The binder covers a surface made mostly of loops, with a few strand residues among them, where aromatic and aliphatic side chains lie alongside charges of both signs. That surface belongs to the Immunity MXAN-0049 protein domain-containing protein from Pseudomonadota, and the sequence used here may represent a single domain of it.

Target sequence: MQYYILRHESPEGSFIDGDVTFSPALPDYYQVGKDIIRPGTRIGLVLDKRVKKLKADFFLTTCGAFFVSAAMKTVLEHLENDLLFLEADARYSSAQATENSYFLIHARHKMACFDYLNSEYAGKPMVLAKLANGTLAADYKARGIKKLRLQVREGTAPDFFFVDHIVWIDPLISETVVNAAISRKLRLNVEKISQEPL

The starting design, a minibinder of 84 residues: SEKLSLIDLRKAFKRTAKDLGIKSDEAEREFHLFLVDVLEQGNNKVTLEEAKKFMEQNEVIKKFRELVKESAKAIEKALEEQRQ

Each step makes one or more substitutions in the running best and compares the variant with it. All structures and changes in binding come from computation, with none measured in an experiment.

## Step 1: K14F

K14F replaces a lysine in the binder's first helix with phenylalanine. The starting design cannot be placed reliably on the target, so Lys14 has no assignable partners. The variant is predicted to bind less tightly than the starting design, which remains the running best. Its placement is also uncertain, leaving no contacts to explain the decline.

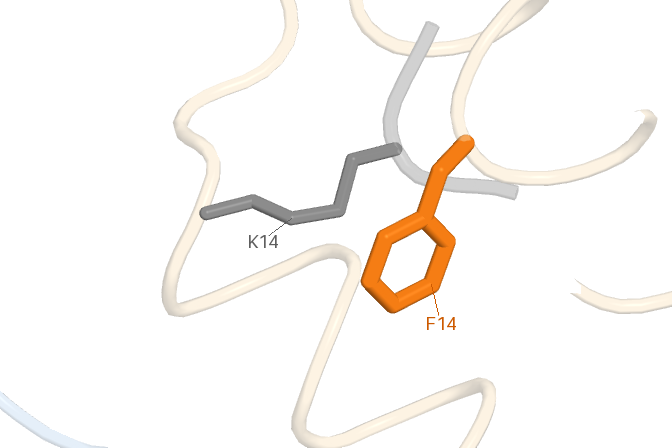
K14F is shown with the old side chain in gray and the new one in orange, while target residues, blue in these close-ups, are too distant to appear. Here and below, any dashes link polar atoms that lie close in one sampled model; the description keeps to bonds found in a majority of the models.

## Step 2: R10F

R10F puts an aromatic ring in place of the binder's Arg10, another first-helix residue whose partners are unknown. In silico, affinity improves over the running best, and R10F is carried forward.

The binder now takes up a well-defined position, with Phe10 resting against the target's Phe15 and Thr62. A phenyl ring can cover the nonpolar parts of these residues without the cost of stripping water from a charge, which probably explains its advantage over arginine.

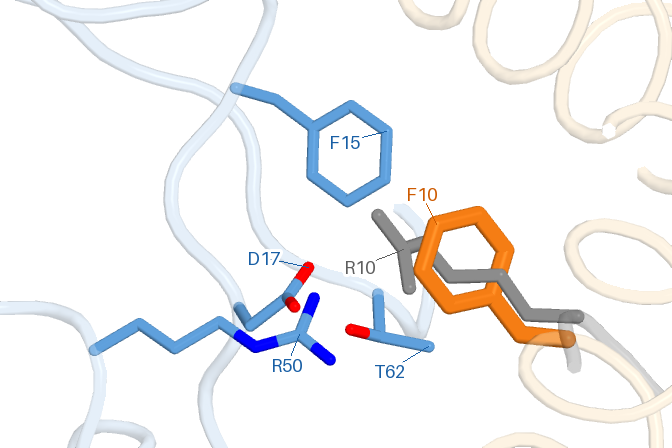
R10F is shown with the target's Phe15, Asp17, Arg50 and Thr62.

## Step 3: D37E+V46K

Asp37, in the binder's second helix, forms a salt bridge with the target's Arg143 and also contacts Val167. Val46, in a binder loop, lies against the target's Tyr29. If the binder takes on D37E+V46K, its engagement with the target is predicted to be severely impaired, so neither substitution is kept.

The variant has no dependable docking arrangement. Glutamate keeps the charge but may overshoot the salt bridge, while lysine brings a charge to a nonpolar contact. Either could be responsible.

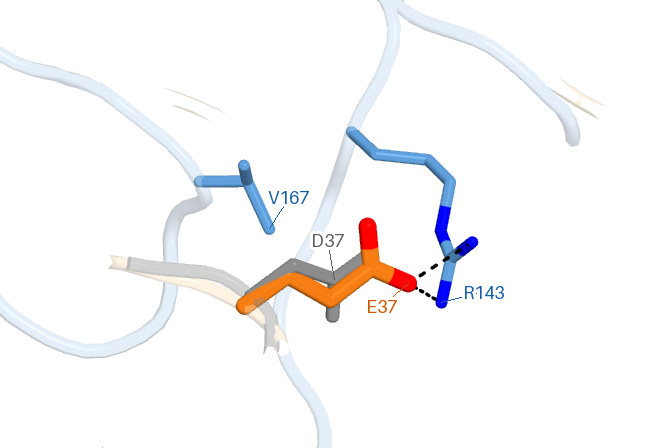
D37E is shown with the target's Arg143 and Val167.

## Step 4: F10K+D25F

This step exchanges the binder's Phe10, which contacts the target's Phe15 and Thr62, for lysine. It also installs phenylalanine at Asp25, a second-helix residue that only grazes the target's Ser14. Given F10K+D25F, the variant is expected to fall far short of the running best in binding, and it is set aside.

The binder's position becomes uncertain again. Lysine resembles the original arginine in being long and positive, so the result fits a preference for a nonpolar ring at position 10, although D25F may contribute.

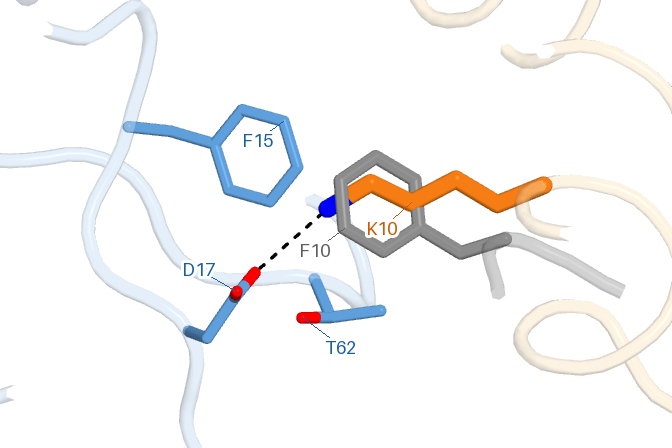
F10K is shown with the target's Phe15, Asp17 and Thr62.

## Step 5: R29L

R29L alters a second-helix arginine with mixed surroundings on the target: it pairs with Glu9 and leans on Ile169, but sits near the positive Arg7. With leucine here, predicted binding is sharply down against the running best, and Arg29 stays.

No reliable complex emerges. Leucine removes the like-charge encounter and could in principle still pack, so the loss suggests that arginine's reach and polar bonds outweigh any repulsion.

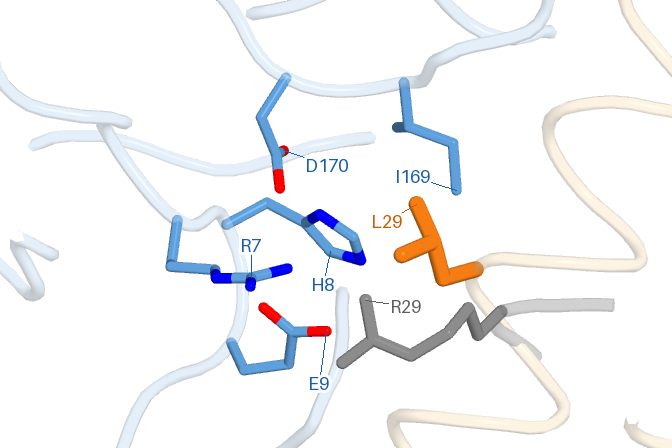
R29L, overlaid on the earlier design's pose, is shown with the target's Arg7, His8, Glu9, Ile169 and Asp170.

## Step 6: Q41D+N44Y

The binder's Gln41, in the second helix, brushes the target's Arg143, and its loop residue Asn44 contacts the target's Asp28. The Q41D+N44Y variant is predicted to bind much less tightly than the running best and is dropped.

An aspartate near an arginine looks attractive on paper, but the variant cannot be positioned well enough to show such a pair. The acid may be too short or the tyrosine too bulky, and the contacts do not settle the matter.

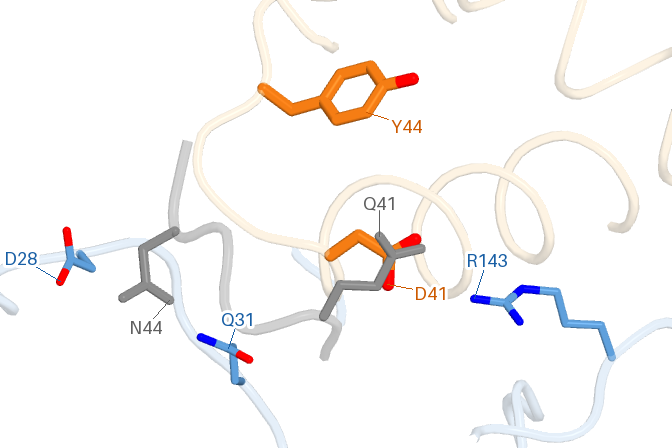
Q41D+N44Y, overlaid on the earlier design's pose, is shown with the target's Asp28, Gln31 and Arg143.

## Step 7: H32F+L39K

Both substitutions fall in the binder's second helix. His32 sits among the target's Phe15, Leu60, Thr62 and Ile169, while Leu39 lies against the target's Tyr29 and Gln31. The computed affinity of the H32F+L39K variant improves greatly over the running best, and both substitutions are carried forward.

Phe32 nestles against the target's Phe15, Leu60, Gly64 and Ile169, a largely nonpolar group that probably suits it better than histidine. Lys39 still contacts the target's Tyr29, makes backbone hydrogen bonds with Tyr29 and Gln31, and also bonds to the main chain of the target's Tyr30 and Cys63. Lysine can serve both purposes because it has a hydrocarbon stem and a hydrogen-bonding tip.

The target's Tyr29 also gains a backbone hydrogen bond with the binder's Asn43 and a contact with its Asn44, while losing touch with its Leu6. The gain cannot be credited to either substitution alone.

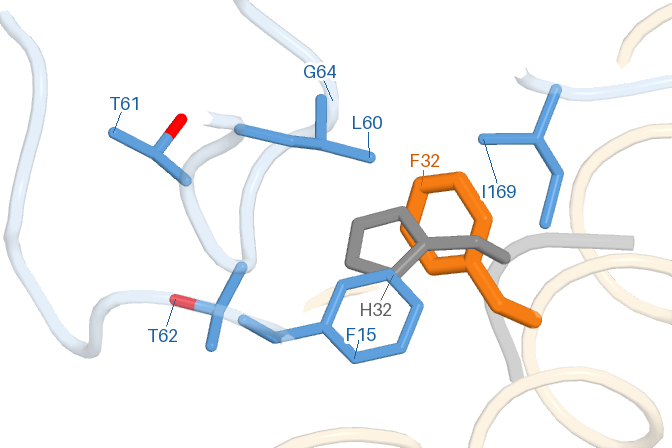
H32F is shown with the target's Phe15, Leu60, Thr61, Thr62, Gly64 and Ile169.

## Step 8: K14F+F32H

The binder's Lys14 now rests on the target's Phe15, which is also part of the nonpolar patch around binder residue Phe32. If the binder takes on K14F+F32H, its engagement is expected to weaken, so the running best stands.

The binder shifts on the target. Phe14 finds no steady partner, and His32 contacts the target's Leu60, Thr62 and Ile169. The target's Phe15 loses the binder's Phe10, and Tyr29 loses its backbone hydrogen bonds with the binder's Lys39 and Asn43. New contacts from the binder's Ile7, Lys18 and Asp25, to the target's Tyr29, Asp17 and Ser14 respectively, apparently do not compensate. Losing Phe32 may drive the shift, though this pair does not isolate it.

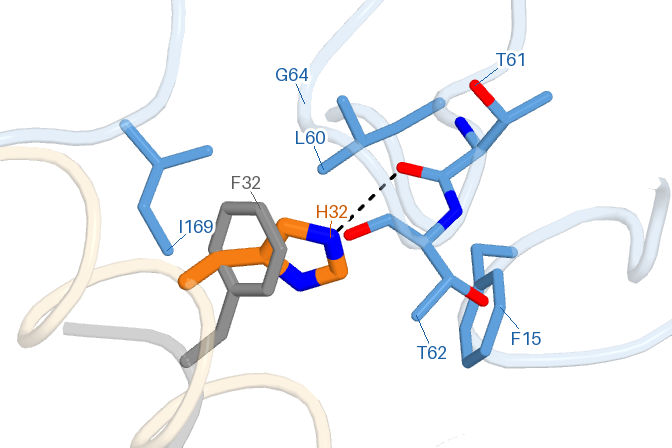
F32H is shown with the target's Phe15, Leu60, Thr61, Thr62, Gly64 and Ile169.

## Step 9: D25V+F32H

Here histidine again replaces the binder's Phe32 in the nonpolar patch, while valine replaces Asp25, which lightly touches the target's Ser14. Given D25V+F32H, the variant is expected to bind far more weakly than the running best and is not kept.

Val25 only skims the target's Glu9, Gly13 and Ser14. His32 contacts the target's Phe15, Leu60, Ile169 and Tyr29, hydrogen bonding to the last, and the binder's Lys14 gains a salt bridge with the target's Asp17. These contacts do not explain so large a decline. Still, both variants that restore histidine fare worse, which suggests a cost to burying its polar ring.

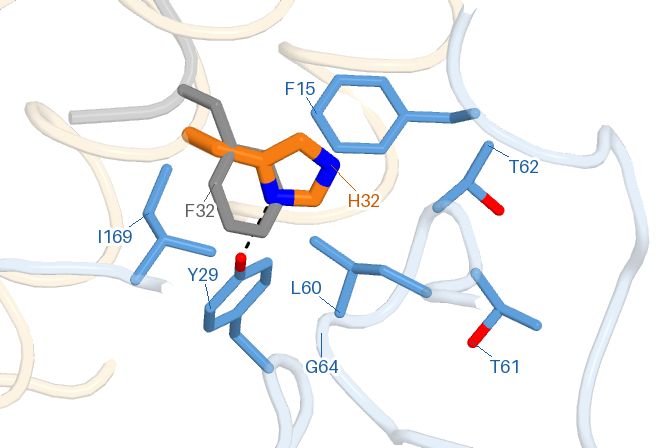
F32H is shown with target residues including Phe15, Tyr29, Leu60 and Ile169.

## Step 10: L33F+D37E

The binder's Leu33 fits against the target's Val167, Trp168 and Ile169. One turn along the second helix, Asp37 pairs with the target's Arg143. With L33F+D37E on the binder, modelled binding drops steeply, and the running best is unchanged.

The variant has no trustworthy placement. Both substitutions add size while keeping the general chemistry, so this stretch may have little spare room. D37E has now appeared in two large losses, but never alone.

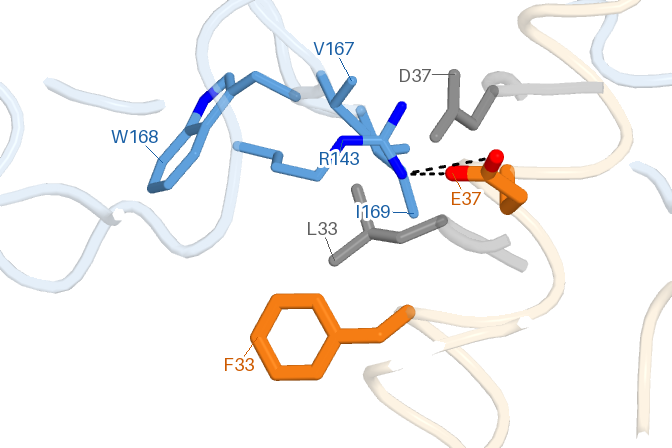
L33F+D37E is shown with the target's Arg143, Val167, Trp168 and Ile169.

## Step 11: E28D+R29F

In the binder's second helix, Glu28 hydrogen bonds to the target's Ser14 and contacts Phe15. Its neighbor Arg29, still near the target's Arg7 and against Ile169, now forms a salt bridge with the target's Asp170. The E28D+R29F variant is predicted to bind far less tightly than the running best and is discarded.

Its position on the target is unresolved. As with R29L, a nonpolar side chain cannot supply arginine's salt bridge, which may be reason enough. The shorter aspartate could also struggle to reach the serine.

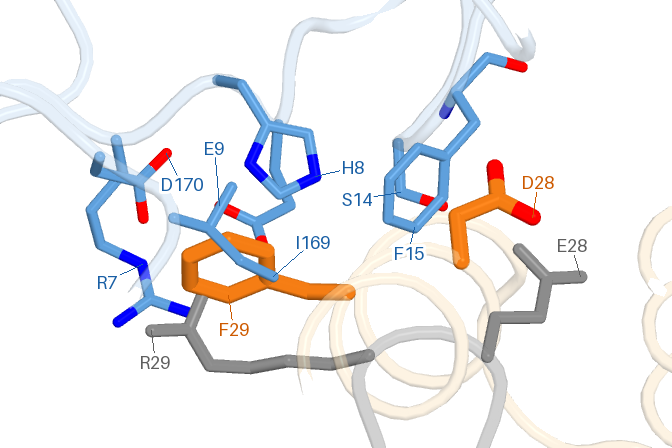
E28D+R29F, overlaid on the earlier design's pose, is shown with target residues including Arg7, Ser14, Phe15, Ile169 and Asp170.

## Step 12: F32V+K39E

F32V shrinks the binder side chain that meets the target's Phe15, Leu60, Gly64 and Ile169. K39E reverses the charge of the lysine that bonds to the backbone of the target's Tyr30 and Cys63. In silico, affinity declines sharply relative to the running best, which keeps Phe32 and Lys39.

No convincing bound arrangement remains. Valine probably leaves part of the nonpolar patch uncovered, and glutamate's carboxylate cannot donate hydrogen bonds to backbone carbonyls. Their separate effects are unknown.

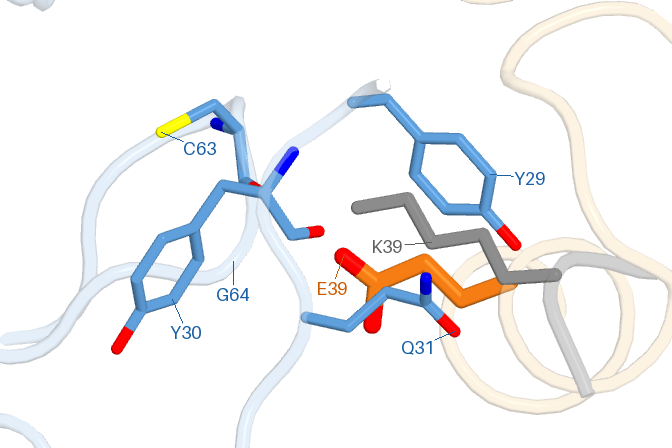
K39E is shown with the target's Tyr29, Tyr30, Gln31, Cys63 and Gly64.

## Step 13: K14F+K18Q

Two lysines in the binder's first helix change: Lys14, which contacts the target's Phe15, and Lys18, which just reaches the target's Arg50. If the binder takes on K14F+K18Q, its engagement is predicted to be enhanced, and this variant becomes the running best.

Phe14 lies against the target's Phe15, Asp17 and Thr62, while Gln18 keeps a faint contact with Arg50. The binder's Lys11 gains a hydrogen bond to the backbone of the target's Gly18, and its Asp25 settles against the target's Ser14. The binder's Lys39 gives up its hydrogen bonds with the target's Gln31 and Cys63.

Broader aromatic packing may help, as may removing a positive charge near the target's Arg50. K14F featured in losses in steps 1 and 8, so either its value depends on neighbors such as the binder's Phe10 and Phe32, or K18Q supplies the gain.

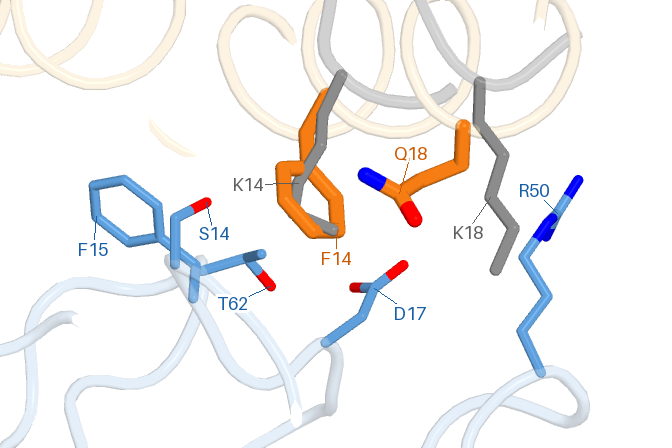
K14F+K18Q is shown with the target's Ser14, Phe15, Asp17, Arg50 and Thr62.

## Step 14: E28N

E28N puts a shorter, neutral amide in place of the binder's Glu28, which hydrogen bonds to the target's Ser14. The variant is expected to roughly equal the running best in binding, so Glu28 is retained.

Asn28 preserves the hydrogen bond and contacts the target's Phe15, while the binder's Gln18 sits more firmly against the target's Arg50. Position 28 therefore seems able to do its job without a negative charge or glutamate's full length.

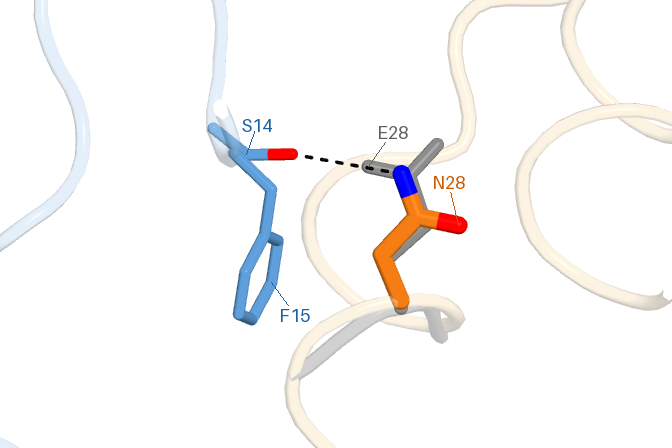
E28N is shown with the target's Ser14 and Phe15.

## Step 15: L33F+E40D

The binder's Leu33 rests against the target's Val167, Trp168 and Ile169. Farther along the second helix, Glu40 forms salt bridges with the target's Lys110 and Lys141. With L33F+E40D, predicted binding is far below that of the running best, and neither substitution is kept.

The variant cannot be docked with confidence. Aspartate may be too short to reach both lysines, or phenylalanine may crowd the space that leucine fills. L33F also featured in the loss at step 10, though neither step tests it alone.

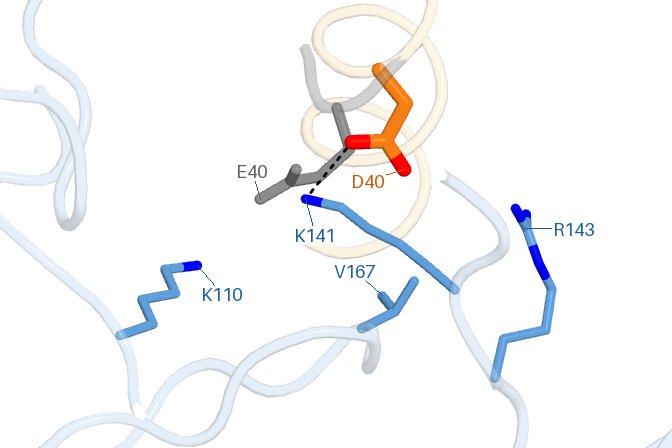
E40D is shown with the target's Lys110, Lys141, Arg143 and Val167.

## What the target favors

The best design overall is the variant from step 13, carrying R10F+K14F+K18Q+H32F+L39K. It is predicted to bind far better than the starting design, and its interface is modelled with confidence.

Final sequence: SEKLSLIDLFKAFFRTAQDLGIKSDEAEREFFLFLVDVKEQGNNKVTLEEAKKFMEQNEVIKKFRELVKESAKAIEKALEEQRQ

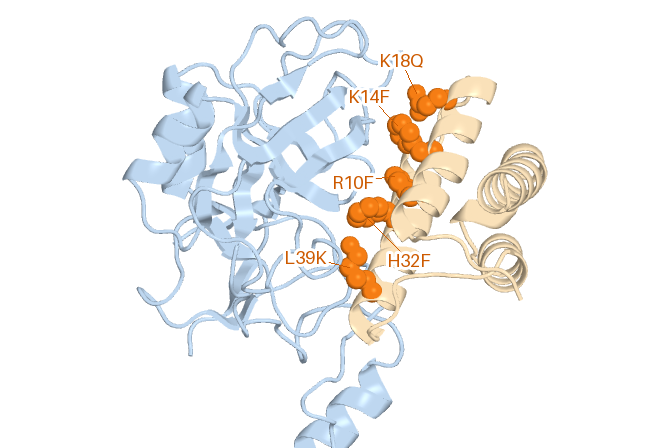
The whole final complex is shown with the target in pale blue, the binder in pale orange and the side chains that differ from the start as orange spheres.

The predictions favor a nonpolar center, with phenylalanines at binder positions 10, 14 and 32 gathered around the target's Phe15. The evidence is most direct for Phe10, comes from paired substitutions for Phe32, and depends on context for Phe14. Beside them, the binder's Leu33 and Val36 supply aliphatic packing against the target loop that carries Val167.

Around this center, the predictions favor polar side chains with suitable charge and reach. The binder's Arg29 pairs with the target's Asp170, its Asp37 with Arg143, and its Glu40 with Lys110 and Lys141. The binder's Lys39 lies along the target's Tyr29 and Gln31 and bonds to the backbone between them. Further salt bridges come from the binder's Lys11, Arg15 and Asp19, although no step tests them. Position 28 accepts either glutamate or asparagine as a partner for the target's Ser14.

The predictions argue against a positive side chain at binder position 10 or a nonpolar one at 29. With less certainty, because the substitutions come in pairs, they also disfavor histidine or valine at 32, an aromatic ring at 33, an acid at 39, and a change in the length of the acids at 37 and 40.